# Mutating a minibinder against a mycobacterial EVE domain-containing protein

Target, an EVE domain-containing protein from Mycobacteriaceae: MTWFVCTISKGEPENWDLCKSTELWGIPGKSKLGFTAKEGDHLLFWLGGRGYAGIGTVTGEARVAKRSSEIPWAGGLARWSYLIPIRFDLEVKQPLFIGFVRSHQHETDFTLDKFQRGFAPVPDEPAEMIAERLRSRSVDERAIGTSQS

Starting binder, 94 residues: SEEDEEVNAAIVKDIAEDLLDDAEEILDEYSPYKSVRKVYGEAIKEIKKFIKKIKKDPDDQKSNKKIFRRLKKINKELAKLLKEVLKKVAKEQQ

Co-folded model of the target and the binder:
Amino acid sequence: MTWFVCTISKGEPENWDLCKSTELWGIPGKSKLGFTAKEGDHLLFWLGGRGYAGIGTVTGEARVAKRSSEIPWAGGLARWSYLIPIRFDLEVKQPLFIGFVRSHQHETDFTLDKFQRGFAPVPDEPAEMIAERLRSRSVDERAIGTSQS
Amino acid sequence: SEEDEEVNAAIVKDIAEDLLDDAEEILDEYSPYKSVRKVYGEAIKEIKKFIKKIKKDPDDQKSNKKIFRRLKKINKELAKLLKEVLKKVAKEQQ
């Protein structure tokens, strides 16, 4: 139904693997954007400095973390008050970089606020176009990868 | 919306660095245009200053918020000029 862009900072590179292994996305305590996410909503994962790395799906409602053991990322309960359960549907080895001047302004309505917030709704049409480019890249990467087994 | 919404200094710095990379590529590609040299040149200098300032004091929320607001304006200005330049390129290739 709704697409969200999810941002991982270059300064916290381990958080990408931690989100994948836990299947959780953390929301800073003051943000209310996580509570607009519903099961079945779509996710685009943006890695700062690298680009879009994958597609996911929201698998349940946002919930308040009860214990610090539920939060594997730095900052614990003081930083990450809300958790969104997610599934990873697609990951590419070579992220798709889209420049904020050249392409985002011409291909999408994604404002810089969407990325700065870490988790924010984005327009469906541009998100679906990015998702299709990621699917195509994944197919190409899989074809190359099969020659190595 | 929250009045005291904090910015994430690491993400603001990432955005500034990604914007800088894109701007530098565009300047290199379209440097024959005087407007690109002037506008992109000044924007690149300003973004580099912002990156250094965030690195020096990442906990200064007032400064980081001001920087982010300015980055948004720079992004819009650079994109607008690029659109104008691309129209000129297309016309010249007819």

The binder laid helices 1 and 3 against a site that included target S9 and K10, the F97–R102 stretch, and helical L112–Q116. All structures and binding effects described here were computed, not measured in a laboratory. Each design was built on, and compared with, the best sequence so far, called the template.

## L71→A and N75→Y

These mutations produced looser predicted binding than the template. In binder helix 3, position 71 only grazed target L112, before and after. Y75 kept asparagine's contacts with target F100 and L112, reached V101 and hydrogen-bonded to the F110 backbone, but binder N8 lost its backbone hydrogen bond to target Q116.

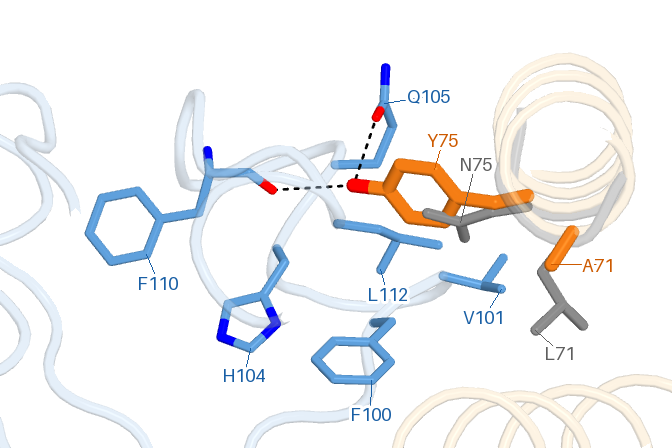
Binder N75→Y and L71→A near target F100, V101, F110 and L112, with old side chains gray, new ones orange and target residues blue. These views use one predicted model apiece and draw its polar contacts as dashes; only those that persist from model to model count as bonds in the text.

## I11→L and D22→Y

This mutant was expected to bind far less avidly than the template. In binder helix 1, L11 traded target T7 for S9. D22 had hydrogen-bonded to the backbone of target F100, V101 and R102, whereas tyrosine merely touched V101. Losing a carboxylate suited to backbone NH groups probably mattered, although binder N75 picked up some of that bonding.

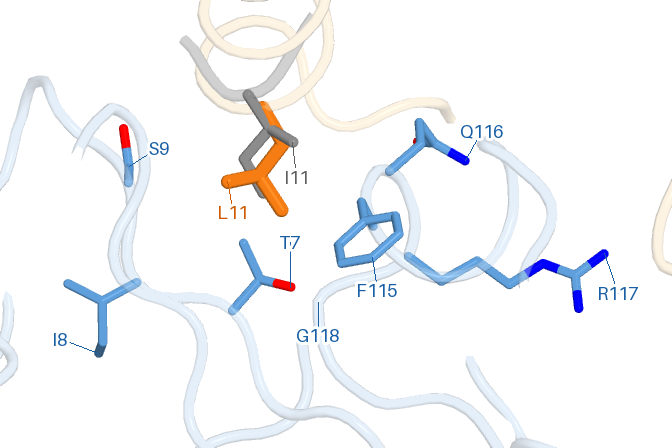
Binder I11→L beside target T7, S9 and Q116.

## D4→T and N75→I

With this pair, binding was expected to decrease. Binder loop position 4 had no lasting target contact in either form. I75 added target H104 to F100 and L112, while binder D14 lost touch with target G48. Extra nonpolar contact at 75 again came without benefit.

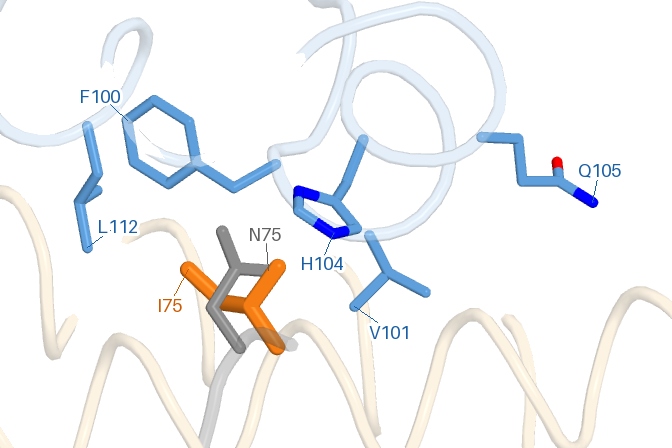
Binder N75→I among target F100, H104 and L112.

## D22→I and K72→H

Judged against the template, these mutations greatly diminished predicted binding. Binder I22 lay against target F97, F100 and V101, but its hydrocarbon side chain could not replace aspartate's hydrogen bonds. In helix 3, H72 kept target L112 but lost lysine's salt bridge to D113. Either polar loss could have been responsible.

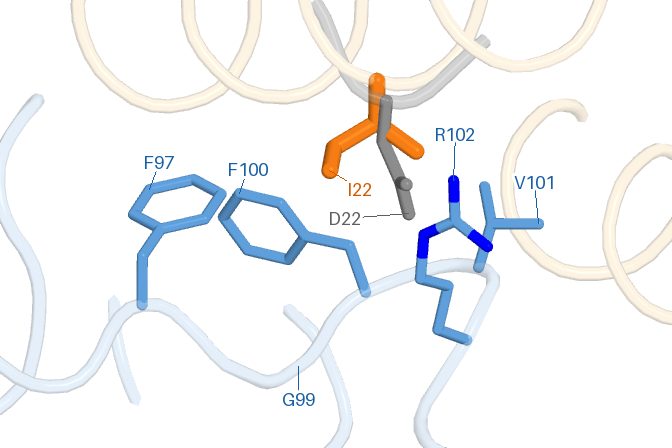
Binder D22→I against target F97, F100 and V101.

## F68→H, L78→Q and A79→S

Together these produced much looser predicted binding. In binder helix 3, H68 retained target L112 and Q116 but lost D113. Q78 still touched target V101, and S79 exchanged contact with Q105 for a hydrogen bond to the V101 backbone. Polar side chains may have suited leucine and valine poorly, and binder D22 also lost its bond to the target R102 backbone.

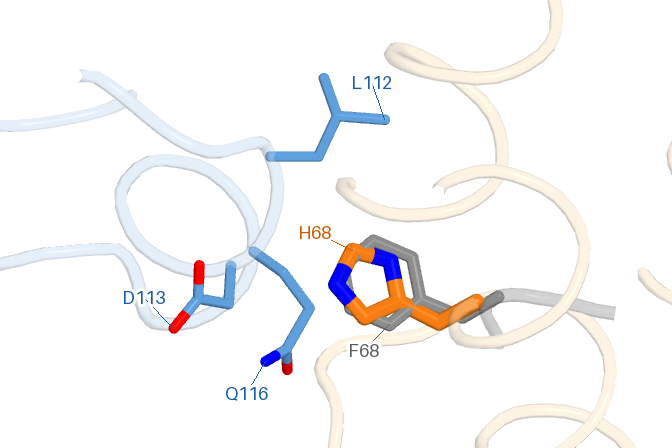
Binder F68→H near target L112, D113 and Q116.

## I15→Q, L71→Y and N75→F

This mutant was predicted to bind much less avidly. Binder I15, in helix 1, had nestled among target F100, L112, F115 and Q116. Glutamine lost the last two, though it hydrogen-bonded to the L112 backbone. Binder Y71 met target L112 more fully and F75 added V101 and H104, but these gains apparently did not offset a polar group in a largely nonpolar patch.

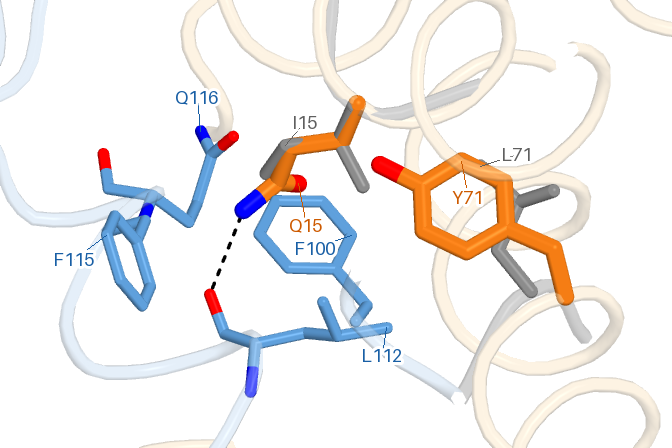
Binder I15→Q and L71→Y near target F100, L112, F115 and Q116.

## D14→N and D22→W

Binding was expected to fall sharply with this pair. The complex could not be modelled reliably, so the new contacts were unknown. In helix 1, binder D14 had hydrogen-bonded to target S9 and the K10 backbone. Removing both its carboxylate and that of D22 plausibly disturbed separate anchoring points.

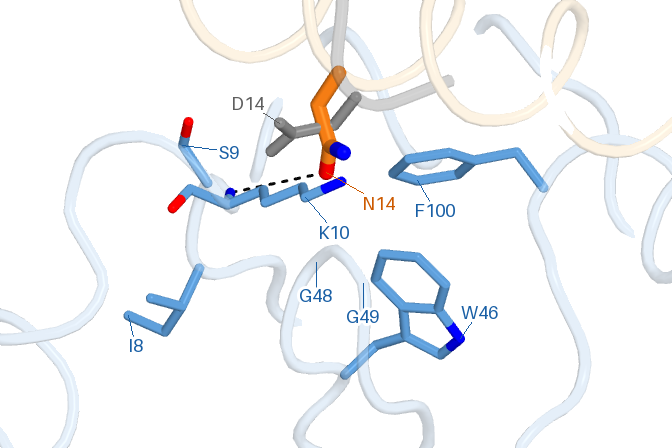
Binder D14→N with target S9, K10 and G48.

## E2→L, D18→S and D22→N

These mutations conferred greatly diminished predicted binding. Binder position 2 stayed clear of the target. In helix 1, the shorter S18 kept target F100 but lost F97 and aspartate's hydrogen bond to the G49 backbone. N22 bonded only to the target V101 backbone, suggesting that aspartate's shape without its charge was insufficient.

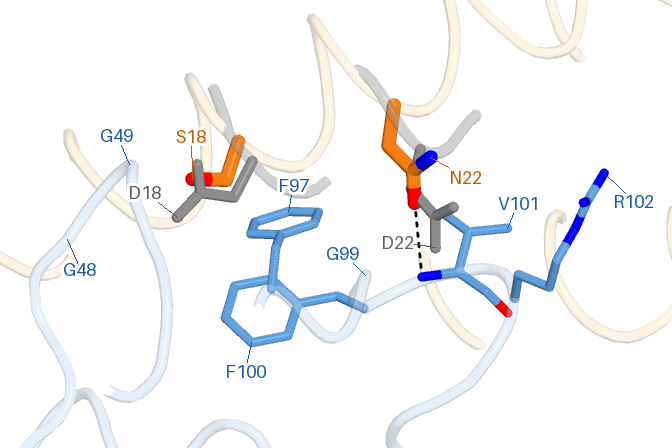
Binder D22→N and D18→S near target G49, F97, F100 and V101.

## N75→F and L86→S

Compared with the template, this pair produced looser predicted binding. Binder F75 again added target V101 and H104, while S86, farther along helix 3, brushed Q105. The contacts did not explain the decline.

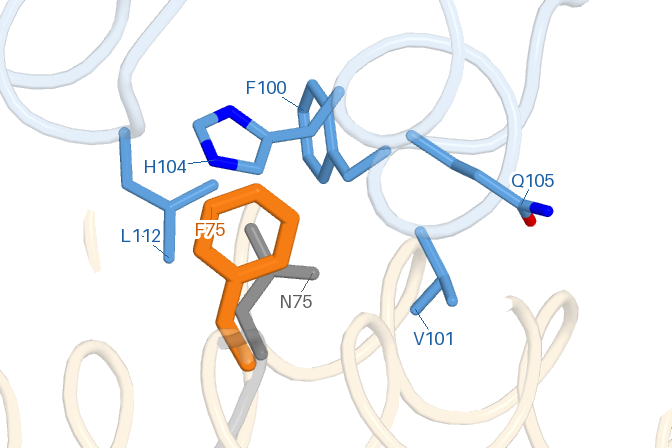
Binder N75→F among target F100, V101, H104 and L112.

## E2→Q and I26→Y

This mutant was expected to bind about as well as the template, which was retained. Binder Q2 made no lasting contact, and Y26 in helix 1 covered target V101 and R102 as isoleucine had. New contacts from helix 3 may have balanced losses at binder I15 and D22.

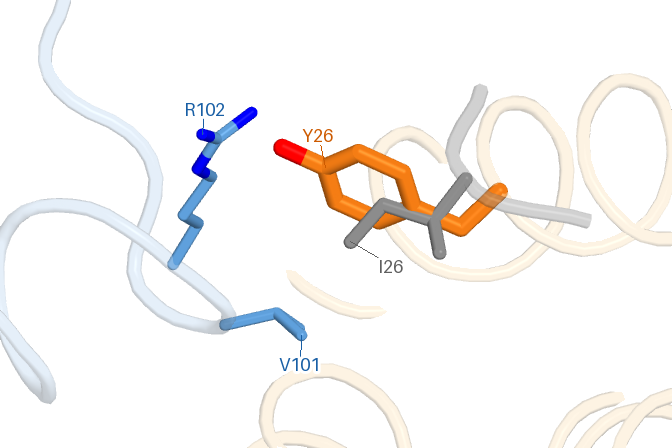
Binder I26→Y against target V101 and R102.

## E3→D, A10→L and K88→Q

With these mutations, binding was expected to increase, and the design became the template. Binder positions 3 and 88 remained away from the target. In helix 1, A10 had only grazed target S9, whereas the longer leucine rested against E12. That added surface was a likely contributor, although it was not tested alone.

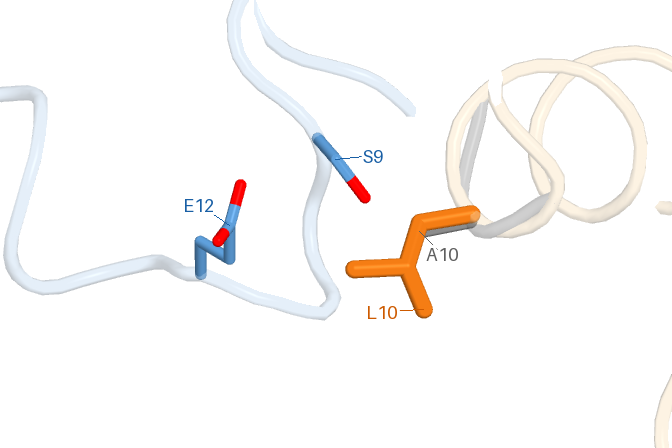
Binder A10→L beside target S9 and E12.

## L10→M, D18→S and L78→R

Judged against the new template, this combination greatly diminished predicted binding. Binder M10 kept target E12 and added G11. S18 again lost target F97 and the G49 hydrogen bond, and R78 placed a charged side chain against nonpolar V101. Binder I15 and N75 also lost target F100, suggesting a loosened interface center.

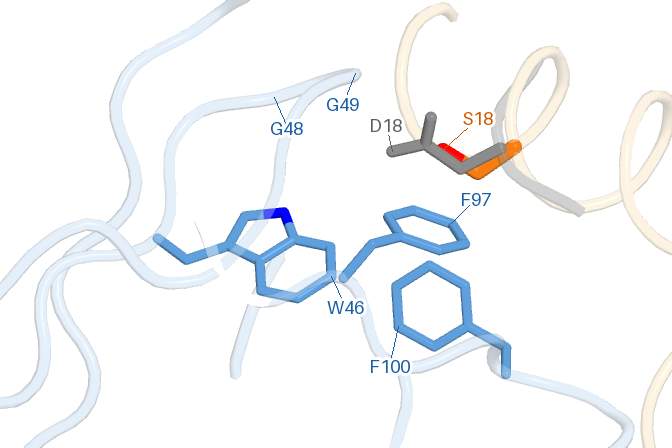
Binder D18→S near target G49, F97 and F100.

## L10→V, L71→R and L78→V

These produced far looser predicted binding, and no dependable bound arrangement emerged. The binder leucines had touched target E12, L112 (lightly) and V101, respectively. Valines offered less reach and favor helices less, while arginine brought charge toward L112, but none of these explanations could be singled out.

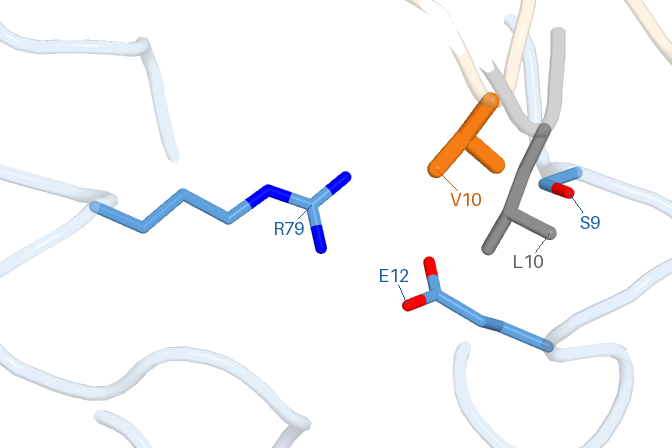
Binder L10→V with target S9, E12 and R79.

## D18→N and E84→K

This mutant was predicted to bind more avidly, and it became the template. Binder position 84 had no lasting target contact either way. N18 gave up the bond to target G49, kept F97 and F100, added G99, and hydrogen-bonded to the I98 and F100 backbone. Its amide can donate as well as accept hydrogen bonds, which probably suited this loop better than a carboxylate or a short serine. Binder D22 also gained a salt bridge to target R102, and binder D14 reached target W46.

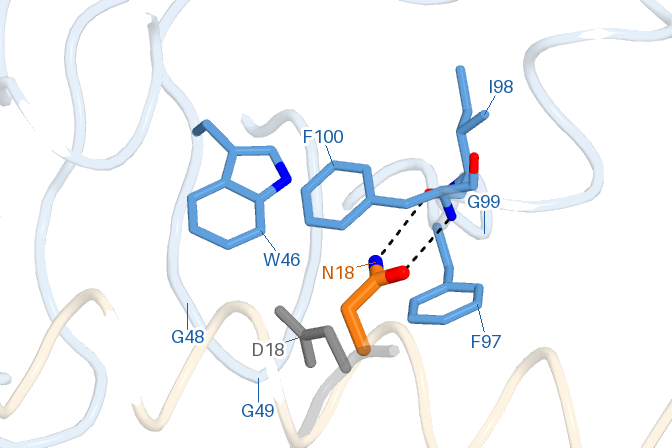
Binder D18→N beside target F97, I98, G99 and F100.

## D14→E and K72→I

Binding was expected to decrease greatly with this pair. Binder E14 kept its hydrogen bonds to target S9 and K10 and added one to the G11 backbone, but lost W46 and G48, perhaps because the longer side chain fitted less snugly. I72 retained target L112 but could not form the salt bridge to D113.

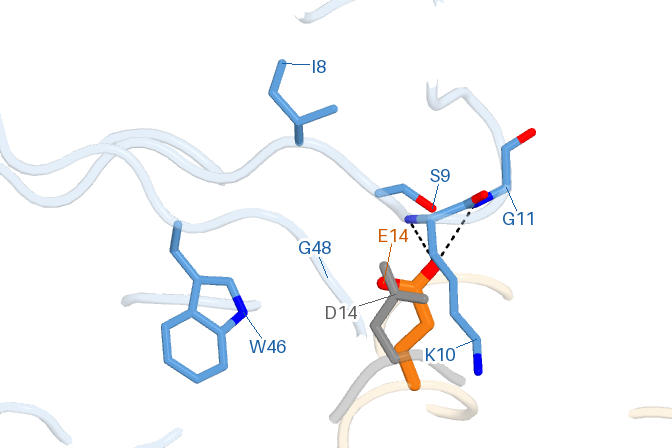
Binder D14→E near target S9, K10, G11, W46 and G48.

## What the target favored

The best design carried E3→D, A10→L, D18→N, E84→K and K88→Q. Its interface was confidently modelled, and its predicted binding was far better than at the start.

Final binder: SEDDEEVNALIVKDIAENLLDDAEEILDEYSPYKSVRKVYGEAIKEIKKFIKKIKKDPDDQKSNKKIFRRLKKINKELAKLLKKVLKQVAKEQQ

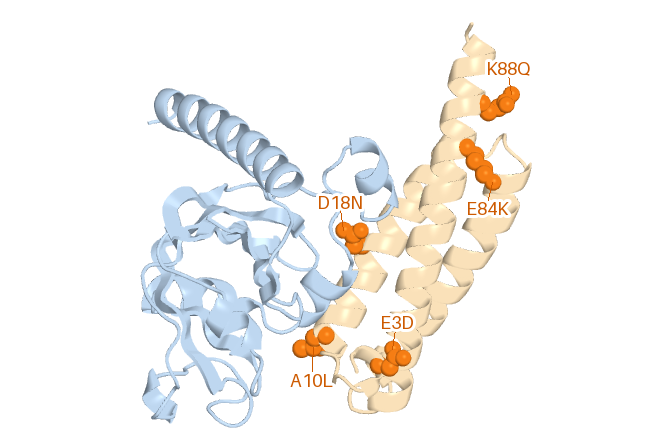
The final complex, with the target pale blue, the binder pale orange and side chains that differ from the start as orange spheres.

Because mutations came in groups, individual preferences were inferred. The predictions favored short polar side chains along binder helix 1: D14 for target S9 and K10, N18 for the target I98 and F100 backbone, and D22 for the target F100–R102 backbone and the charge of R102. In helix 3, they favored K72 opposite target D113.

Around these, they favored nonpolar binder residues: L10 by target G11 and E12, I15 against F100 and F115, F68 against L112 and Q116, and L78 against V101. Binder position 26 appeared to tolerate tyrosine.

They disfavored designs that replaced binder D14, D22 or K72, shortened position 18 to serine, put polar groups at 15, 68 or 78, or gave position 75 a larger, more hydrophobic side chain.